Substitutions in a minibinder against an Oceanospirillaceae DNA-binding protein

The target is a DNA-binding protein from Oceanospirillaceae.

Target sequence: MSTPLDRFLLLLEVEGVKLPWLEERTGIKRKRWATVKAGSVEMRAAETEALAKLWPEYGYWLATGEELPEAGQISPMTKREQKRLKPTPKAG

Starting minibinder sequence: QNEEEKREKIIRLARILKRALRKFKSILRRVRRRSGGGDGEDYRAAARLVPFILPNIIPPLRRKLREILSQ

The two are predicted to dock like this:
Amino acid sequence: MSTPLDRFLLLLEVEGVKLPWLEERTGIKRKRWATVKAGSVEMRAAETEALAKLWPEYGYWLATGEELPEAGQISPMTKREQKRLKPTPKAG
Amino acid sequence: QNEEEKREKIIRLARILKRALRKFKSILRRVRRRSGGGDGEDYRAAARLVPFILPNIIPPLRRKLREILSQ
Repeated sequence: MSTPLDRFLLLLEVEGVKLPWLEERTGIKRKRWATVKAGSVEMRAAETEALAKLWPEYGYWLATGEELPEAGQISPMTKREQKRLKPTPKAG
Repeated sequence: QNEEEKREKIIRLARILKRALRKFKSILRRVRRRSGGGDGEDYRAAARLVPFILPNIIPPLRRKLREILSQ
């Protein structure tokens, strides 16, 4: 259904991170992230591993395209929705 | 009502577990083949990723299944 690239792109969009930030946190050069993001090269397990280390809750989804909420494995969209439903302050 | 809900939960967990196991087997086999038997960087990354993810999902799912069956 979705590809690893599709999931990477969604993660970037929802988390709002930039490629220099990814380089700093992963050690993978921003040029490499850029070519993966553009679809010019295949996304490899090394990139998936790096993302899964930063966001352990996304590891199963990044690898498979599926969630496993029973084991705490979710997508960025689900995490954002959970945060929206959790806030204590209420404006109505 | 309660028995039907419990049975549906069991079937759902079993499907999820089977699906997860199949997905990880497929990923490992594919990456191993591409890496020529497990010596490439991509295989080593996948090999680390699987034990990072898999132990976080399979035991909890098996535990939930046991809990339902013991009710």

Structures and outcomes alike come from a prediction model's assessment of the interface, with nothing measured in a lab.

The interface with the target after p.Gln1His/p.Ile27Val is predicted to be more stable. Neither residue at binder position 1 keeps a contact with the target. In the first helix, Ile27 lies against target Ala63 and Thr64, whereas the shorter valine meets only Thr64, and binder Leu49 now reaches target Ala45. A smaller side chain may let the helices settle differently, though neither substitution is tested alone. This variant becomes the working design.

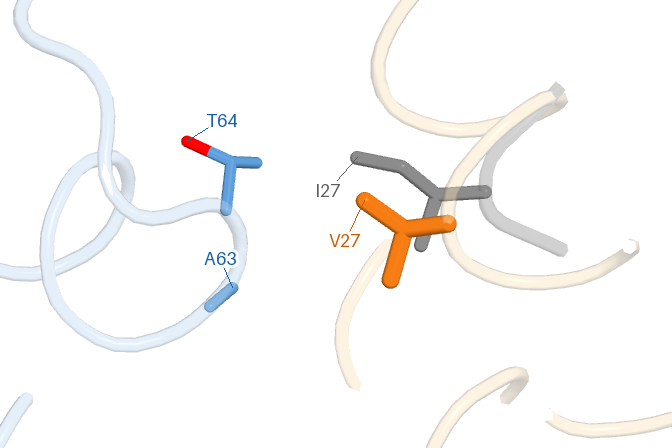
The p.Ile27Val site near target Ala63 and Thr64, with the old binder laid onto the new pose, the old side chain gray, the new one orange and target residues blue. Only one of the repeated predictions is pictured each time, with dashes for its possible hydrogen bonds; only those that persist from model to model count as bonds in the text.

As a result of p.Arg12His/p.Phe24Leu, both in the first helix, predicted affinity increases greatly. Binder Arg12 has no lasting partner in the working design, and histidine only grazes target Glu70. Phe24 touches target Tyr60 and Thr64, while leucine keeps just Tyr60. Binder Arg19 gains a salt bridge to target Glu66, and binder Ala45 and Arg48 settle against target Ala46 and Glu49, respectively. Leucine may fit beside the tyrosine more easily than a rigid ring does, but the credit belongs to the pair. Both are carried forward.

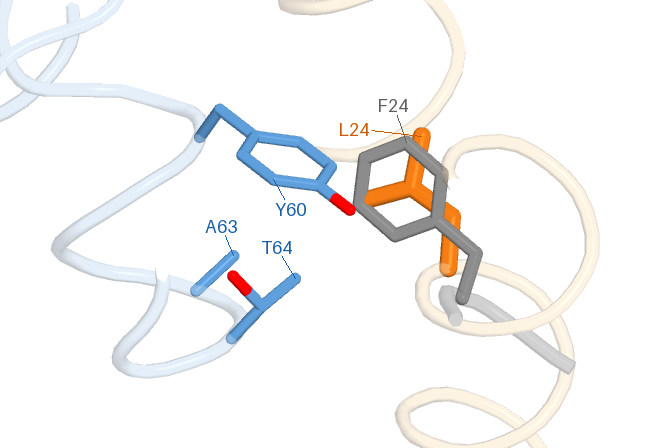
The p.Phe24Leu site with target Tyr60, Ala63 and Thr64.

Owing to p.Ile53Thr, the modelled complex weakens sharply. Ile53, in the binder's second helix, covers target Gly59 and Tyr60, and threonine retains only Tyr60. Glycine has no side chain to offer, so covering it probably takes the reach of isoleucine. Threonine is shorter and also brings a hydroxyl into a largely nonpolar contact. Ile53 stays.

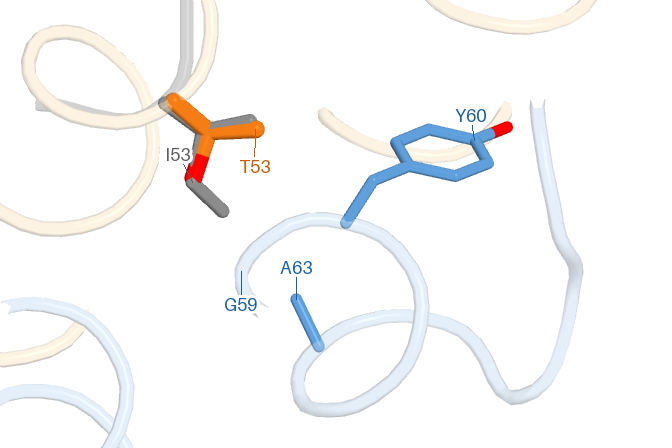
The p.Ile53Thr site with target Gly59, Tyr60 and Ala63.

Applied to this binder, p.Glu41Ala/p.Ile57Phe is predicted to be detrimental to binding. In the second helix, alanine gives up the faint contact of Glu41 with target Arg44. Phenylalanine keeps the contacts of Ile57 with target Tyr60, Leu68 and Ala71 and adds Gln73, but the salt bridge from binder Arg19 to target Glu66 disappears. Touching more of the target does not ensure a better fit, and neither substitution is kept.

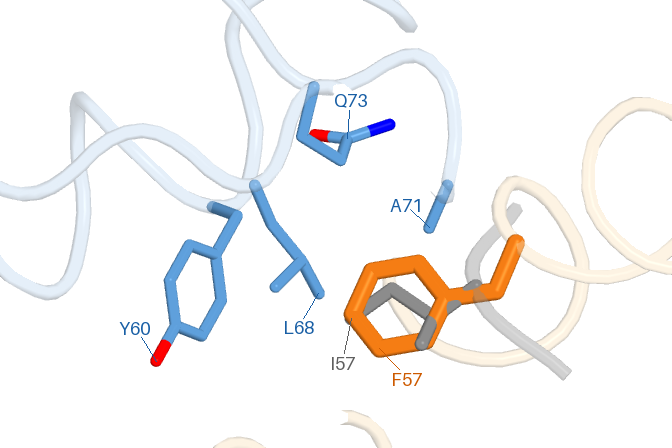
The p.Ile57Phe site with target Tyr60, Leu68, Ala71 and Gln73.

The interface after p.Lys23Thr/p.Leu24Ile is computed to be less stable. Binder Lys23 forms a salt bridge with target Glu66, whereas threonine rests against target Tyr60 and Thr64. The bridge from binder Arg19 to the same glutamate also goes. Since position 24 touches Tyr60 either way, lost charge pairing is a likely cause, although two neighboring beta-branched residues may also strain the first helix. The working design is unchanged.

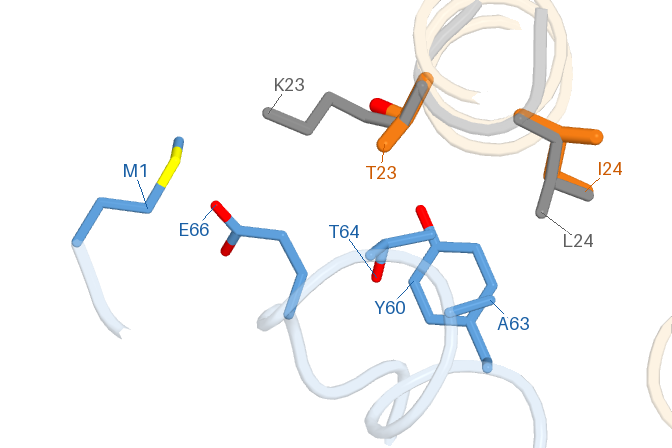
The p.Lys23Thr/p.Leu24Ile sites with target Met1, Tyr60, Ala63, Thr64 and Glu66.

As a result of p.Leu49Met, expected affinity decreases. Leucine in the second helix sits against target Thr48 and Glu49. Methionine keeps Thr48, leaves Glu49 and extends to target Ala45 and Ala63. The compact, branched leucine seems to suit this helical surface better than a longer, flexible chain, and it is retained.

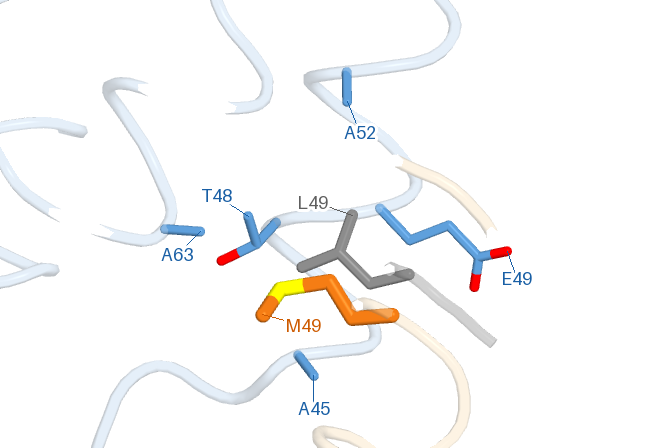
The p.Leu49Met site with target Ala45, Thr48, Glu49, Ala52 and Ala63.

With p.Glu8Arg, the modelled complex stays about as stable as before. This position, early in the first helix, has no persistent contact with the target in either form, which probably explains why reversing its charge matters so little. The substitution is not adopted.

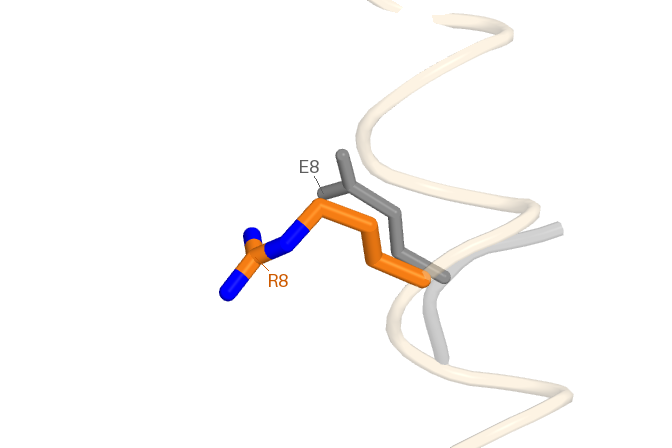
The p.Glu8Arg site, with no target residue near enough to be drawn.

Applied to the working design, p.Glu41Asp/p.Ala46Ser is predicted to be strongly detrimental to binding. The shorter aspartate loses a light contact with target Arg44, while serine, like binder Ala46 before it, only brushes target Ala45. Away from these second-helix sites, binder Arg19 loses its bridge to target Glu66. Both new residues favor helices less than the old ones, which might add to the effect of these modest contact changes. Both are dropped.

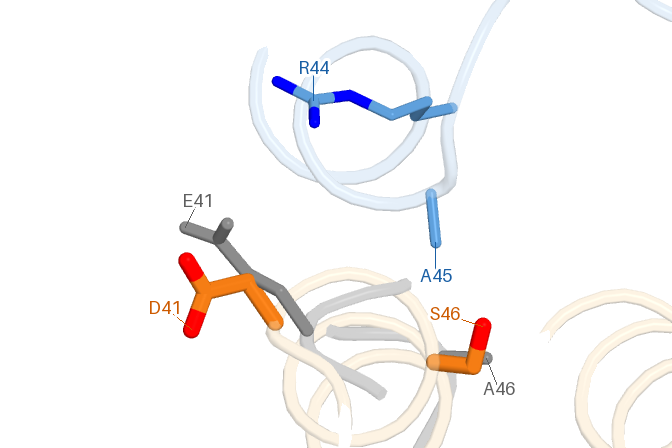
The p.Glu41Asp/p.Ala46Ser sites with target Arg44 and Ala45.

The interface after p.Ser26Glu/p.Pro60Thr is predicted to be far less stable. Position 26 in the first helix has no regular target partner before or after. In the second helix, threonine meets target Ala71 just as Pro60 does, but neighboring binder Leu61 comes away from target Glu70. Proline often bends a helix, and here it may shape the approach to this target loop. The variant is set aside.

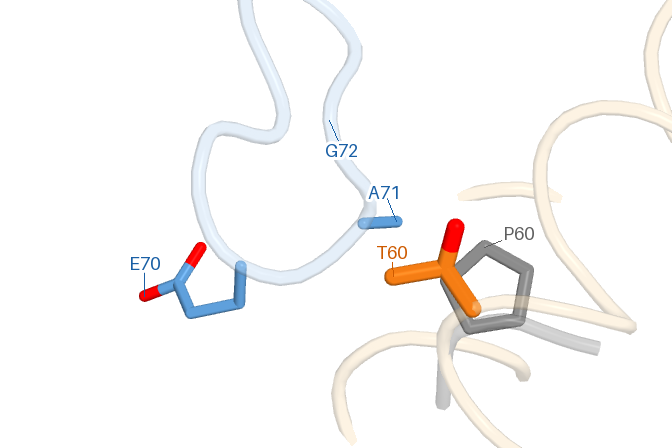
The p.Pro60Thr site with target Glu70, Ala71 and Gly72.

As a result of p.Leu24Trp/p.Ile57Phe, computed affinity decreases steeply. In the working design, binder Leu24 and Ile57 converge on target Tyr60 from different helices. The variant cannot be placed reliably on the target, so its contacts are unknown. Crowding by two large rings around the tyrosine is plausible but remains a guess. Leucine and isoleucine stay.

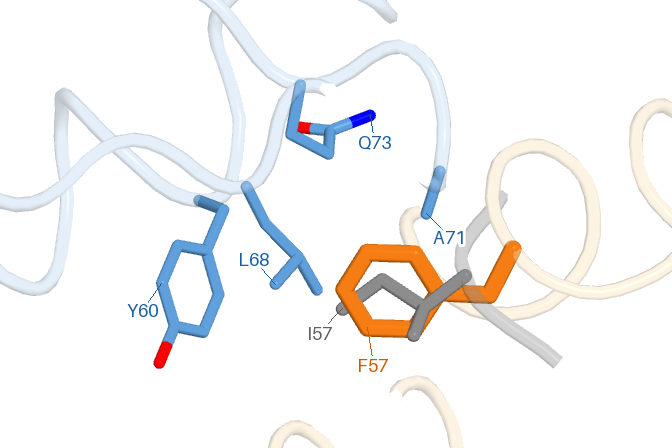
The p.Ile57Phe site with target Tyr60, Leu68, Ala71 and Gln73.

Owing to p.Asn2Ser/p.Pro60Thr, the predicted complex weakens greatly. Position 2, in the binder's opening loop, does not engage the target with either residue. Threonine again keeps target Ala71, and binder Leu61 again loses target Glu70. The same result with a different companion substitution points toward the replacement of proline, although that change is never tested alone. Neither is carried forward.

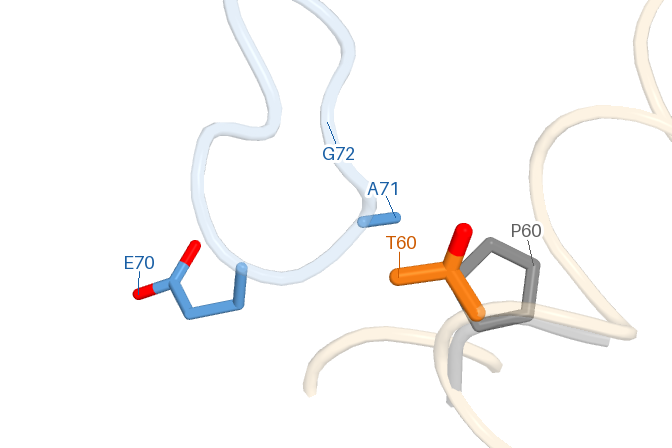
The p.Pro60Thr site beside target Glu70, Ala71 and Gly72.

Applied to this binder, p.Ala46Gln is predicted to be highly detrimental to binding. Glutamine presses against target Ala45, which alanine only skims. Meanwhile, binder Ala45 loses target Ala46, and binder Arg48 no longer lies closely against target Glu49. The larger polar side chain appears to make its own contact at the expense of its neighbors in the second helix. The working design keeps alanine.

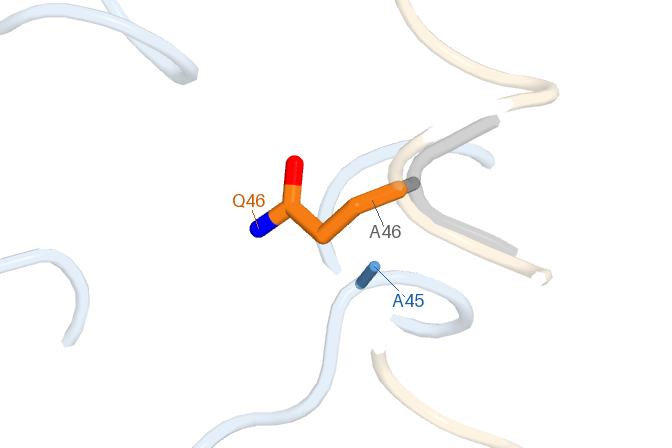
The binder's p.Ala46Gln site with target Ala45.

The interface after p.Ala45Ile/p.Ile53Val is modelled as much less stable. Both second-helix positions keep their partners: target Ala45 and Ala46 for position 45, and target Gly59 and Tyr60 for position 53. Binder Asp42 gains a salt bridge to target Arg44 but loses its hydrogen bond to the backbone of target Ala45, and binder Arg48 loosens against target Glu49. Extra bulk at 45 may disturb a close approach, or valine may underfill its site. The pair is discarded.

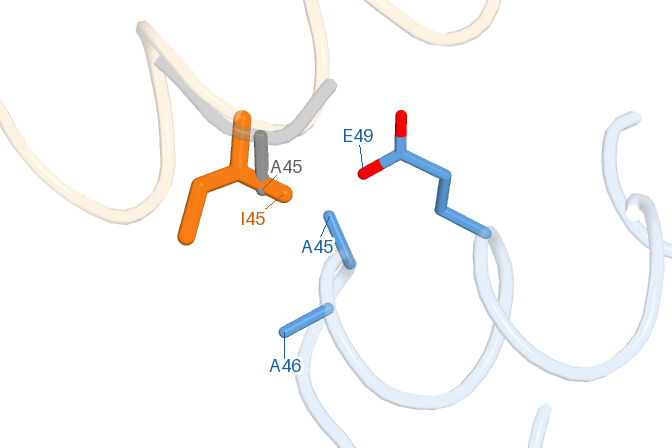
The binder's p.Ala45Ile site with target Ala45, Ala46 and Glu49.

Following p.Arg30Asp, predicted affinity roughly holds. Arg30 in the first helix makes only glancing contact with target Ala63, and aspartate makes none that lasts. This peripheral position seems to accept either charge. With nothing gained, the working design keeps arginine.

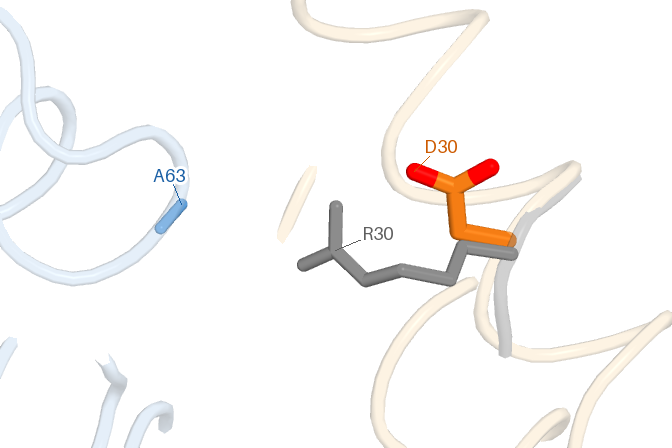
The p.Arg30Asp site with target Ala63.

Owing to p.Arg30Lys/p.Ala46Met, the computed complex weakens. Lysine drops the marginal contact with target Ala63, and methionine leans more fully on target Ala45 than alanine does. Some contacts form elsewhere, but binder Arg34 loses its salt bridge to target Glu42, binder Arg19 its bridge to target Glu66, and binder Leu49 its contact with target Thr48. Since position 30 tolerates even aspartate, methionine is the likelier cause. Neither is kept.

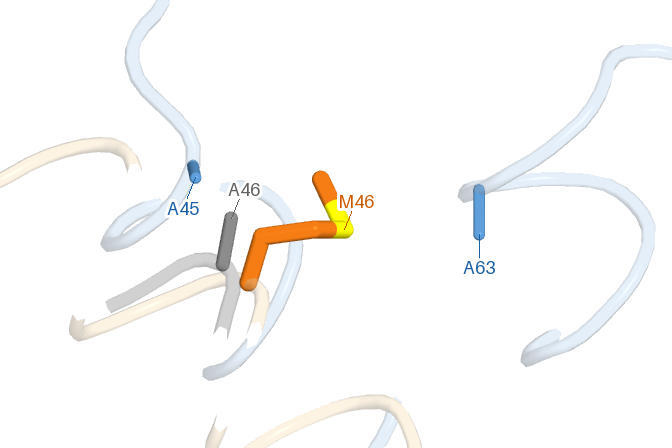
The binder's p.Ala46Met site with target Ala45 and Ala63.

Applied to the working design, p.Asp42Glu/p.Ala46Ser is expected to be very detrimental to binding. Glutamate preserves the contact of Asp42 with target Arg44 and its hydrogen bond to the backbone of target Ala45, which serine still only grazes. However, binder Ala45 and Arg48 lose their close fit against target Ala46 and Glu49. Glutamine at binder position 46 brings the same losses, suggesting that polar groups sit poorly there. The variant is dropped.

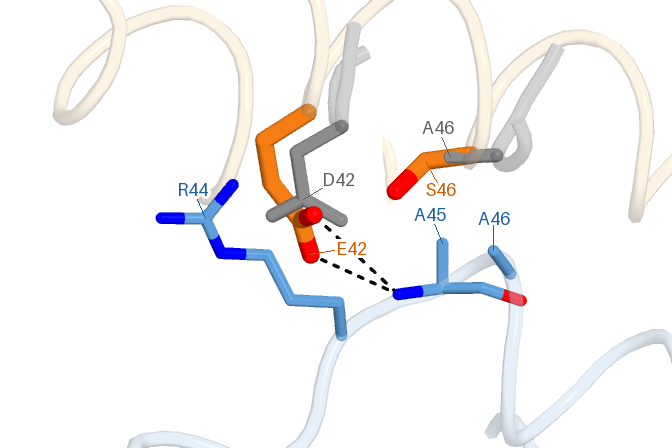
The binder's p.Asp42Glu/p.Ala46Ser sites with target Arg44, Ala45 and Ala46.

The interface after p.Asp42Glu alone is predicted to be less stable. The longer acid keeps the same interactions with target Arg44 and Ala45, so the contacts do not explain the decline. It is milder than in the preceding variant, which implies that serine at binder position 46 adds a cost of its own. Asp42 remains.

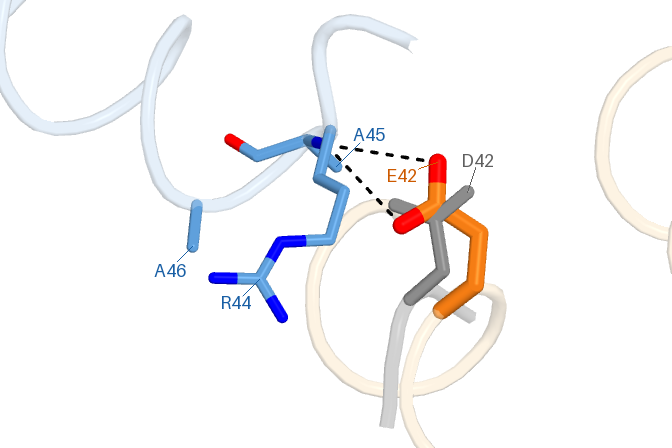
The p.Asp42Glu site with target Arg44, Ala45 and Ala46.

As a result of p.Ile53Thr/p.Leu61Phe, modelled affinity decreases sharply. Threonine once more fails to cover target Gly59. Farther along the second helix, phenylalanine keeps the contacts of Leu61 with target Glu70 and Ala71 and adds target Leu68, which binder Ile16 loses. Threonine alone already causes a large decline, so the ring evidently does not rescue it, and its own effect is unclear. Both are left out.

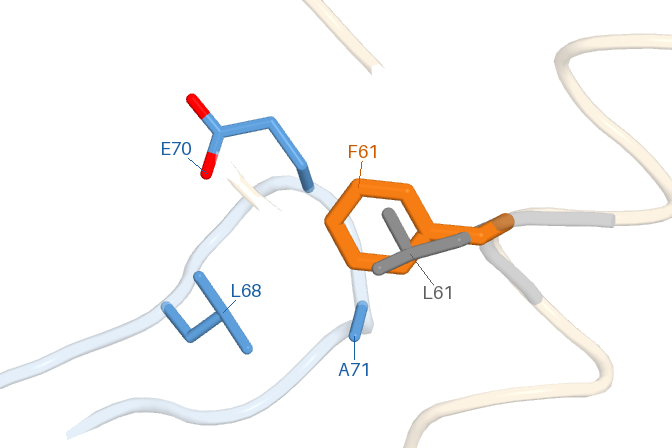
The p.Leu61Phe site with target Leu68, Glu70 and Ala71.

Owing to p.Pro51Ala, the predicted complex strengthens. Neither residue maintains a target contact, but adjacent binder Phe52 now reaches target Pro56, while binder Ile16 leaves target Leu68. Alanine restores a backbone hydrogen bond donor and may let the second helix present Phe52 more favorably. The substitution joins the working design.

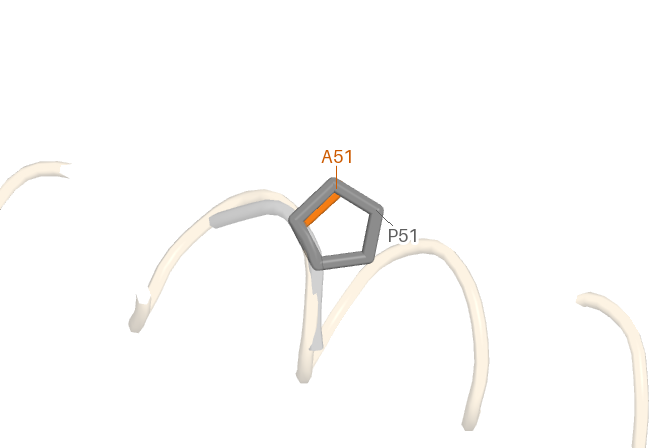
The p.Pro51Ala site, with no target residue near enough to be drawn.

The best design overall carries p.Gln1His/p.Arg12His/p.Phe24Leu/p.Ile27Val/p.Pro51Ala. It is predicted to bind far better than the starting design, and its interface is modelled with confidence.

Final sequence: HNEEEKREKIIHLARILKRALRKLKSVLRRVRRRSGGGDGEDYRAAARLVAFILPNIIPPLRRKLREILSQ

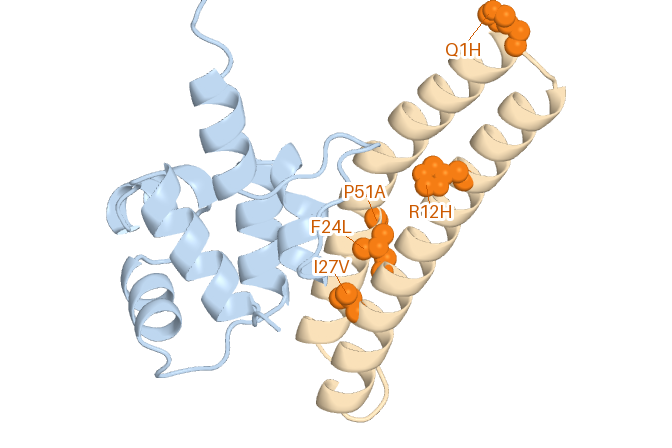
The whole final complex, with the target pale blue, the binder pale orange and side chains that differ from the start as orange spheres.

Against this target, the predictions favor a core of medium-sized aliphatic side chains: binder Leu24 on target Tyr60, Val27 on target Thr64, Leu49 on target Thr48 and Glu49, Ile53 across target Gly59 and Tyr60, and Ile57 on the target loop at Leu68, Ala71 and Gln73. Binder Phe52 extends this surface over target Ala52, Lys53 and Pro56. Around the core, the favored design offers long basic side chains to the target's acids, with Arg19 and Lys23 meeting Glu66, Arg34 meeting Glu42, and Arg48 meeting Glu49.

Near target Arg44 to Ala46, the predictions prefer short binder residues: aspartate at 42, alanine at 46 and, less certainly, alanine at 45. Proline depends on its setting, with alanine preferred at binder position 51 and proline apparently worth keeping at 60. Charge reversals at binder positions 8 and 30 offer no predicted gain. The predictions argue against threonine at 53, methionine at 49, and polar or larger residues at 46. On the evidence of paired substitutions only, they also argue against giving up the salt bridges to target Glu66 and against aromatic rings at binder positions 24 and 57.